# Shaping a minibinder against gamma-glutamylcyclotransferase

The starting design is a 71-residue minibinder that lays two helices against gamma-glutamylcyclotransferase. All structures here are predicted, and every outcome is computed from them rather than measured.

Target: METTYRPFFVYGTLRPGETNNEAILGSHVEETAPAILHGYRLLLTPSYPMAVPTKDQGSQILGEIIYVARENFESILEDMDELEGYWGEGSSENLYTRVIARPALANGPRAGKEVETYLYVATQNALEQNASYTCPSSTGDWTKREQDFSE

Starting design: QKLSLSERLLQAQEKEMASLQQQLKAAREAGDKEEQARVLLKIFFLLYAFIYFIFYFTYISPRYRARRRQQ

Here is the predicted structure of the unmutated complex.
Amino acid sequence: METTYRPFFVYGTLRPGETNNEAILGSHVEETAPAILHGYRLLLTPSYPMAVPTKDQGSQILGEIIYVARENFESILEDMDELEGYWGEGSSENLYTRVIARPALANGPRAGKEVETYLYVATQNALEQNASYTCPSSTGDWTKREQDFSE
Amino acid sequence: QKLSLSERLLQAQEKEMASLQQQLKAAREAGDKEEQARVLLKIFFLLYAFIYFIFYFTYISPRYRARRRQQ
């Protein structure tokens, strides 16, 4: 079965300028647009963030929508699934699960317009694995994480 | 010349480590102790992520990839 093409909302190590962007996305990015995802909160570990759903629709995560070349989409999706530890819908081994979300463009003439994207959301497995060294982000922005660590 | 995911991620980590080592050298030459501490902490976190990366791609990911194909 083919997976439907959608761009990705990235909010951590896959953001432009972050460690894993070039390795997975590389030269296959056709467009990048800053975006805001509502209804999720950002939890930080020293090495990567976790997105979790929340009932507080004012809670938000800042990131980017990444449009990849269609001919590379399936291989990029496989790489992202492996990086995030997603093994299939409903799998009990999933560290993150892949869902469809509608972040809104953050600026420009189309600010506020929602775009349907893939999003990786932490499962209970991820939360339990990192429970002793996570902290909430005060900004929802992984790039500003230094202000949230206890040091 | 196709690299696997783990090889590409390893190269990214090596590149970041080299950059942090240059930043540490510059901070030492400037006598900037706060920047030295900040860069050392980033190096520590990168090493921690590297250890987890090796464990994950050696022991965890192959087992779960095999299961996914059977589902």

On the binder's first helix, Leu5 and Leu9 rest against target Ile24, Arg8 pairs with target Asp79, and Glu16 hydrogen-bonds to target Thr19. The second helix runs from target Glu146 past Pro46 to an acidic patch around target Glu82, Trp87 and Glu93. Each candidate mutates the reference, meaning the best binder so far.

## R8I, L41K, A49L and S61Y

Do R8I, L41K, A49L and S61Y leave binding intact? No, predicted binding is greatly impaired. Isoleucine cannot reproduce Arg8's salt bridge to target Asp79 or its hydrogen bond to the target's Ala23 backbone, and tyrosine may crowd the spot where Ser61 bonds to target Glu82. No reliable pose emerges, so both explanations are inferences.

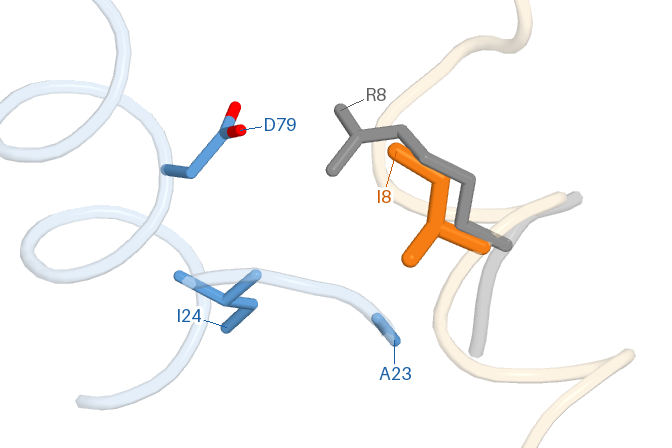
R8I is overlaid on the reference pose near target Ala23 and Asp79, with the old side chain gray, the new one orange and target residues blue. Throughout, dashed lines are the polar contacts of just the one model drawn; the text follows the consensus of the predictions, so the two can differ.

## L5M, Y48M, A49M and R68Y

If L5M, Y48M, A49M and R68Y were the only differences from the reference, would binding stay the same? No, it is predicted to fall sharply. In the reference, Leu5 nestles against target Ile24, Asp79 and Glu82, while Arg68 pairs with target Asp81. Tyrosine removes that positive charge, but the candidate's placement is too uncertain to assign blame.

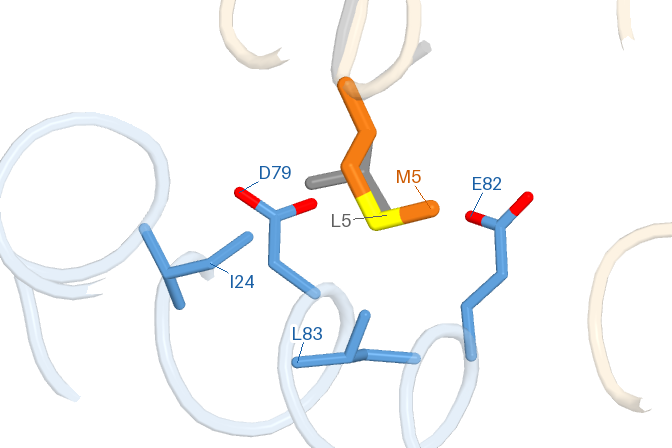
L5M is shown with target Ile24, Asp79, Glu82 and Leu83.

## R65L

Does R65L weaken or strengthen the binder's grip? Neither: the predicted grip is essentially unchanged, and the reference stays. Leucine keeps arginine's packing against target Glu82 and Trp87 but gives up the salt bridge to Glu82. Binder Arg68 also loses its bridge to target Asp81, while Tyr56 gains a hydrogen bond to the target's Gly85 backbone, perhaps compensating.

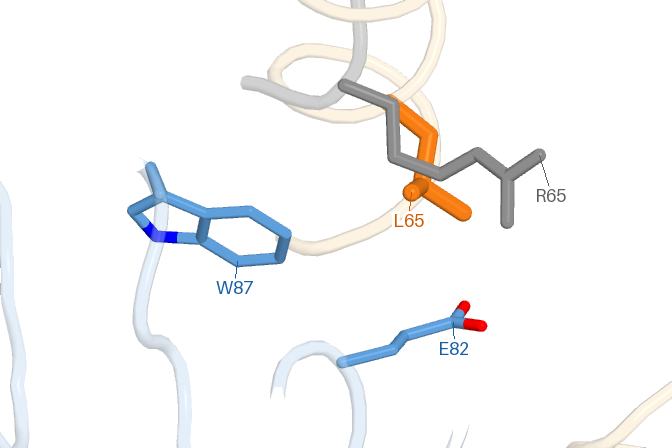
R65L is shown with target Glu82 and Trp87.

## R38L and F57V

Would you expect R38L and F57V to help the binder engage? No, they are predicted to hinder it. Leucine cannot keep Arg38's salt bridge to target Glu146, and valine offers less surface than Phe57 lays against target Glu82. Either loss could matter, and there is no dependable pose to consult.

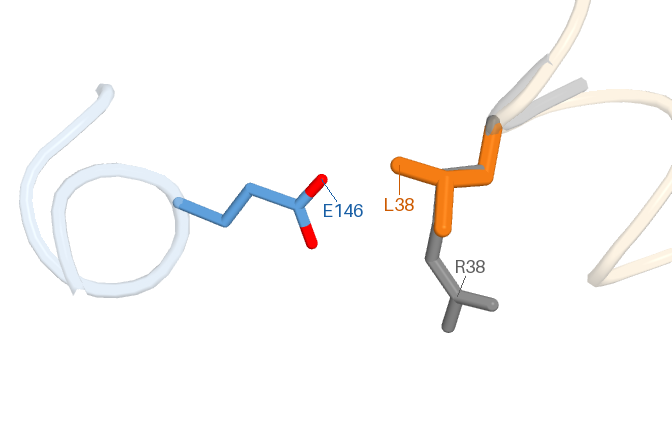
R38L is overlaid on the reference pose beside target Glu146.

## F50L, Y52D, Y64H and R69E

Is the candidate with F50L, Y52D, Y64H and R69E likely to gain or lose affinity? It is predicted to gain, and becomes the reference. His64 preserves tyrosine's packing against target Trp87 and Glu93 and adds a hydrogen bond to Glu93, suggesting that a compact polar ring suits this spot.

Binder positions 50 and 69 make no lasting contact before or after, and Asp52 drops tyrosine's faint touch on target Leu95 and Gln129. His64 is the most visible explanation, but its effect is not isolated.

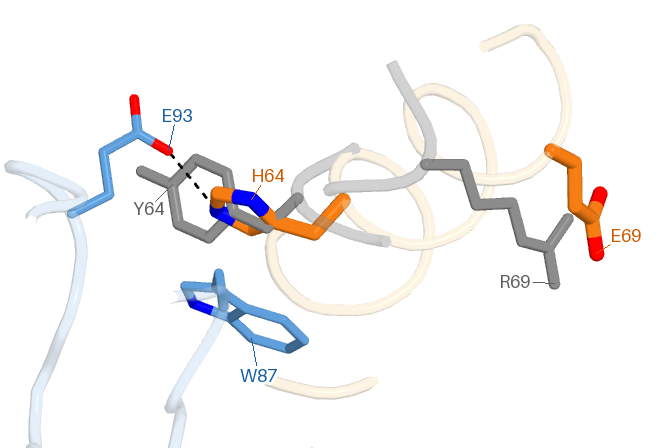
Y64H and R69E are shown with target Trp87 and Glu93.

## F44R, Y48H, S61A and R65L

Do F44R, Y48H, S61A and R65L leave binding intact? Yes, predicted binding improves, and all four carry forward. Binder position 48 trades packing on target Tyr133 for packing on Pro46 and a hydrogen bond to Ser47, both in a target loop. Binder Ala49 also gains a backbone hydrogen bond to that serine.

Ala61 gives up serine's bond to target Glu82, Leu65 settles against that glutamate, and position 44 stays out of contact. Better seating on the loop may outweigh the losses, which include Arg38's bridge to target Glu146.

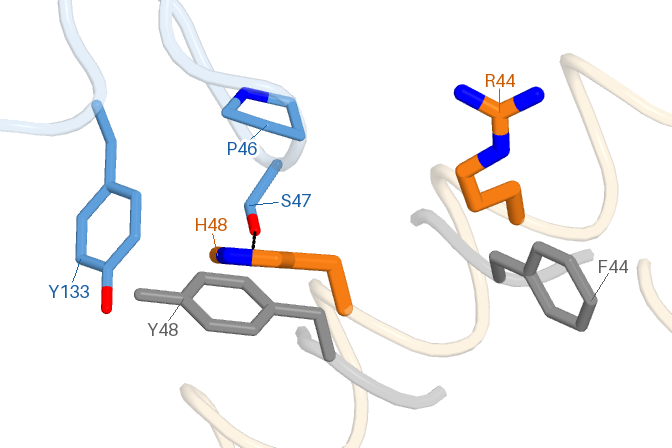
Y48H and F44R are shown with target Pro46, Ser47 and Tyr133.

## L5H, H48V, Y56V and H64G

With only L5H, H48V, Y56V and H64G changed, would binding stay the same? No, a steep drop is predicted, with no trustworthy pose. In the reference, Tyr56 bonds to the backbone of target Glu82 and Gly85 and lies against Trp87 and Leu95. Valine has neither its reach nor its hydroxyl. The other mutations remove both newly acquired histidines and make the Leu5 packing site polar, so the damage may be shared.

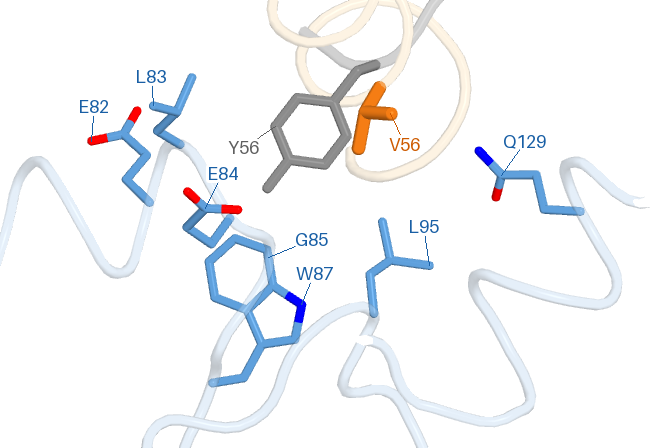
Y56V is overlaid on the reference pose near target Glu82, Gly85, Trp87 and Leu95.

## L5H, E16N, Y56M and F57W

Do L5H, E16N, Y56M and F57W weaken or strengthen the grip? They greatly weaken the predicted grip. Methionine cannot supply Tyr56's hydrogen bonds, asparagine may fall short of Glu16's partner, target Thr19, and tryptophan may be too bulky beside target Glu82. Binder Leu5 is again replaced, and without a clear pose these causes remain conjecture.

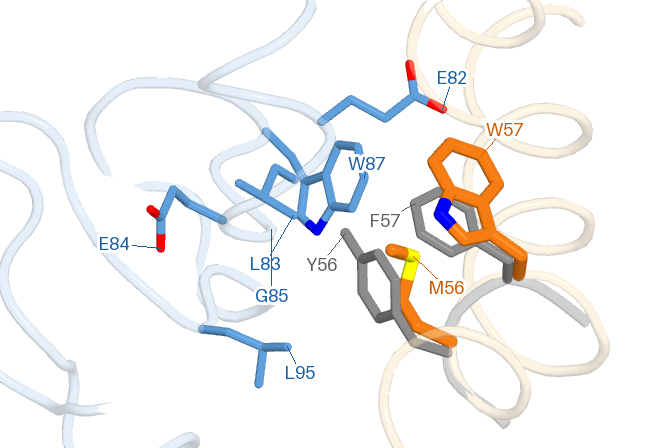
Y56M and F57W are overlaid on the reference pose near target Glu82, Gly85 and Trp87.

## K42H

Would you expect K42H to help the binder engage? Yes, it is predicted to help, and it joins the reference. Lysine's salt bridge to target Glu146 gives way to a histidine that both hydrogen-bonds and packs there. Binder Arg38 regains its bridge to the same glutamate, although His48 loses a hydrogen bond to target Ser47. This lone mutation earns the credit, plausibly because histidine shares the glutamate with Arg38 more readily than a second positive charge does.

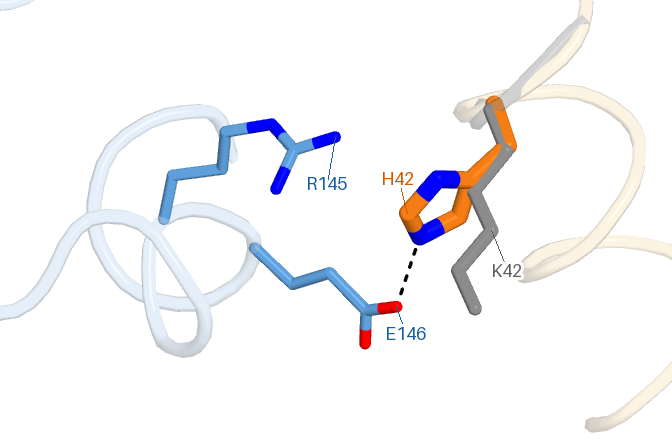
K42H is shown with target Arg145 and Glu146.

## Q13L and F57Y

Are Q13L and F57Y likely to raise or lower affinity? Predicted affinity rises, and both are kept. Tyr57 retains phenylalanine's packing against target Glu82 and adds a hydrogen bond to it, while position 13 only grazes target Thr19 either way. Elsewhere, Arg68 gains a salt bridge to target Glu78, and backbone bonds to target Ser47 disappear. The new hydroxyl is a likely contributor, though it is not tested alone.

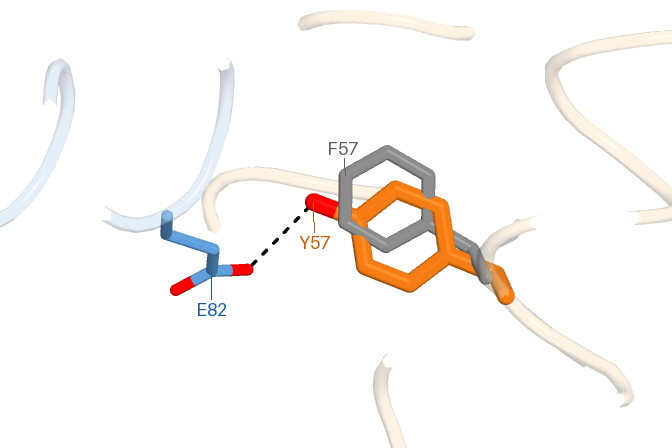
F57Y is shown with target Glu82.

## L5I and Y57E

Do L5I and Y57E leave binding intact? No, modelled binding suffers badly. Ile5 keeps leucine's contacts with target Asp79 and Glu82 but loses the hydrophobic pair, Ile24 and Leu83. Binder Glu57 no longer holds target Glu82, probably because like charges repel. Binder Tyr56 also loses its bonds to the target backbone, bonding to the side chain of Glu82 instead.

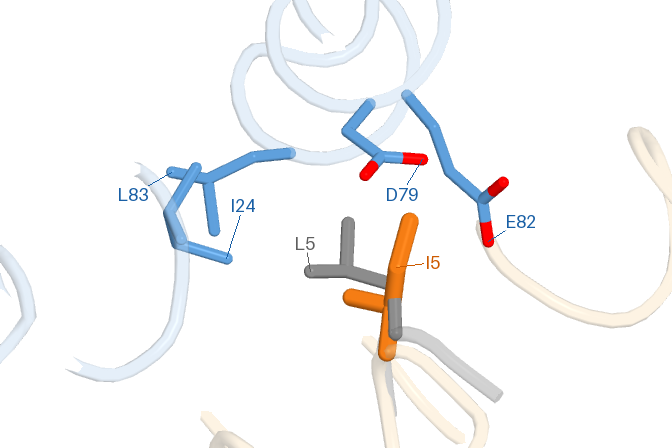
L5I is shown with target Ile24, Asp79, Glu82 and Leu83.

## K2E, E16K, H48F and H64F

If only K2E, E16K, H48F and H64F differed from the reference, would binding hold? No, computed binding falls steeply, and the pose is unresolved. Phenylalanine cannot make His64's hydrogen bond to target Glu93, and E16K reverses the charge beside target Thr19. H48F may also disturb packing on target Pro46, whereas binder Lys2 has no stable contact to lose.

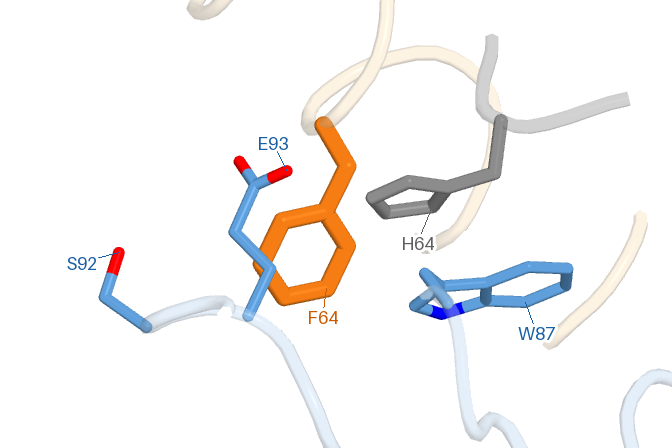
H64F is overlaid on the reference pose near target Trp87, Ser92 and Glu93.

## R8N and R38K

Do R8N and R38K loosen or tighten the grip? The predicted grip is much looser. Asparagine lacks the charge and length with which Arg8 reaches target Asp79 and Ala23. Lysine at least keeps Arg38's charge for target Glu146, making R8N the likelier cause, though no firm pose confirms it.

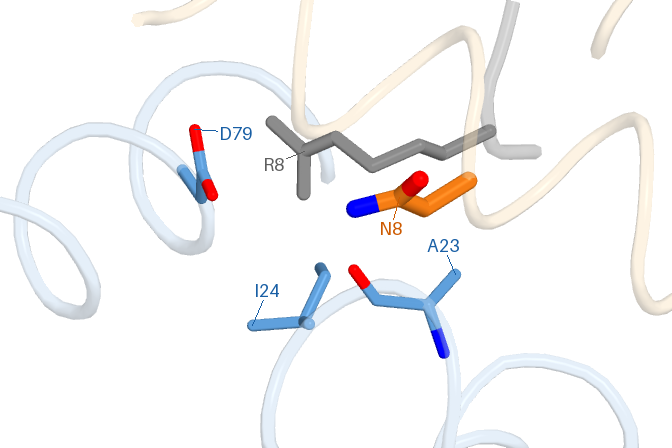
R8N is overlaid on the reference pose near target Ala23, Ile24 and Asp79.

## R8E and F45A

Should R8E and F45A help the binder engage? No, they are expected to hinder it severely. Glutamate replaces Arg8's attraction to target Asp79 with probable repulsion, and alanine removes the ring that Phe45 sets against target Pro46 and Phe149. The candidate cannot be placed reliably, perhaps because each helix loses an anchor.

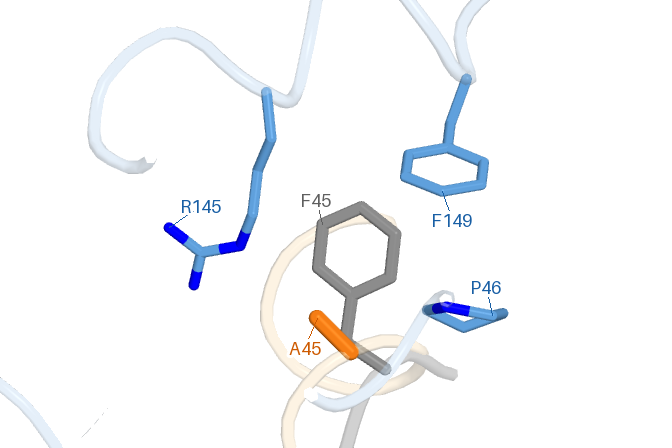
F45A is overlaid on the reference pose near target Pro46, Arg145 and Phe149.

## R8N and R44H

Is affinity likely to rise or fall with R8N and R44H? A large fall is predicted, and the binding position is uncertain. Binder Arg44 merely brushes target Phe149, so suspicion returns to the loss of Arg8's hold on target Asp79 and Ala23. R8N now fares poorly with two different partners, which is suggestive without isolating it.

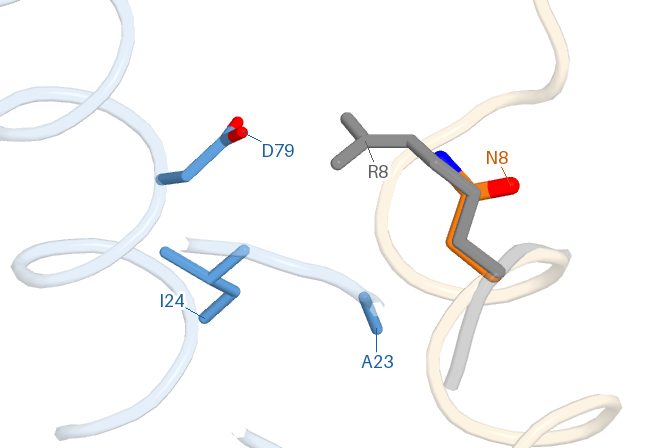
R8N is laid onto the reference pose beside target Ala23, Ile24 and Asp79.

## E16A, L41S, Y56D and I60M

Do E16A, L41S, Y56D and I60M leave binding intact? No, predicted binding is far weaker. Aspartate replaces Tyr56's ring with a short, negative side chain facing an acidic region. Alanine cannot keep Glu16's bond to target Thr19, and serine offers target Glu146 less packing than Leu41. Binder Ile60 has little contact to lose. With no convincing pose, each mutation's share is unknown.

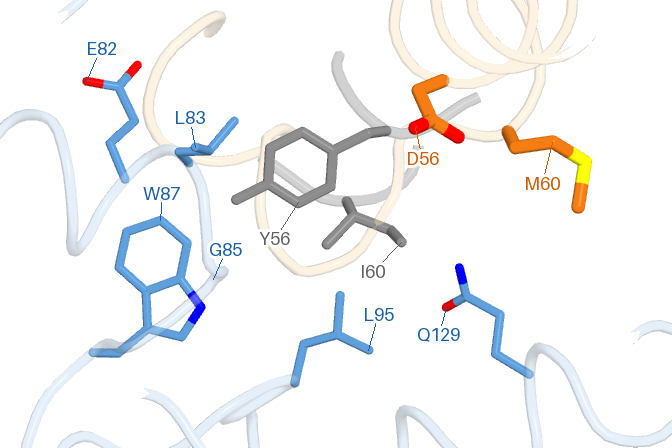
Y56D and I60M are shown with target Glu82, Trp87, Leu95 and Gln129.

## A12K, A49T, R67H and R68N

Would binding stay the same with just A12K, A49T, R67H and R68N? No, it is predicted to decrease. Lys12 trades alanine's packing on target Thr19 for a salt bridge to target Glu22, but binder Lys15 loses its own bridge there. Thr49 gains a backbone hydrogen bond to target Ser47. Meanwhile, Asn68 forfeits arginine's bridges to target Glu78 and Glu82, and His67 loses a faint touch on target Glu93. The losses appear to outweigh the gains.

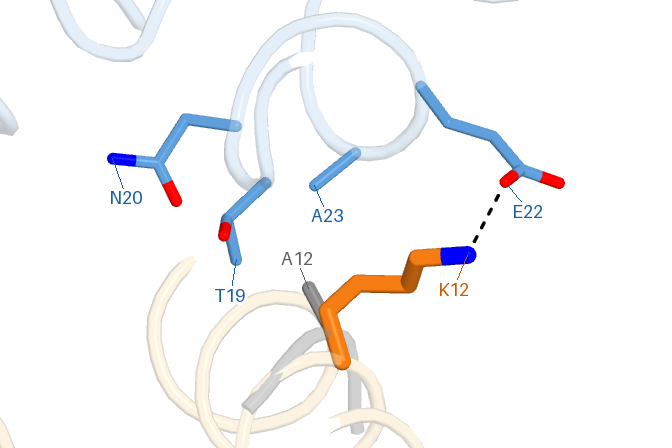
A12K is shown with target Thr19, Asn20, Glu22 and Ala23.

## The resulting design and what the target wants

The best design is the reference established by Q13L and F57Y, which also carries K42H, F44R, Y48H, F50L, Y52D, S61A, Y64H, R65L and R69E. It is predicted to bind far better than the start, with a confidently modelled interface.

Final design: QKLSLSERLLQALEKEMASLQQQLKAAREAGDKEEQARVLLHIRFLLHALIDFIFYYTYIAPRHLARREQQ

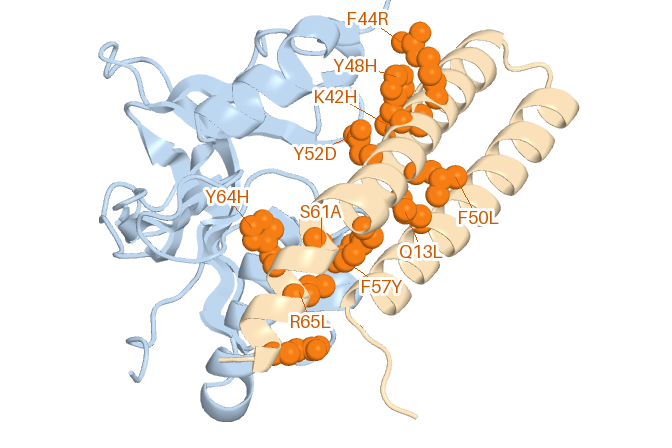
The whole complex shows the target in pale blue and the binder in pale orange, with side chains that differ from the start as orange spheres.

On the first helix, the predictions favor leucine at position 5 against target Ile24 and Leu83, arginine at 8 for target Asp79, and glutamate at 16 for target Thr19. On the second, they favor rings that both pack and hydrogen-bond: His42 at target Glu146, Tyr56 along the backbone of target Glu82 and Gly85, Tyr57 at target Glu82, and His64 at target Trp87 and Glu93. Binder Phe45 and His48 cover target Pro46, while arginines at 38 and 68 meet target glutamates.

The predictions discourage shrinking these anchors, stripping their hydrogen-bonding groups, or placing acids at binder positions 8, 56 or 57. Because most mutations come in groups, these preferences are firmer as a pattern than at any single position.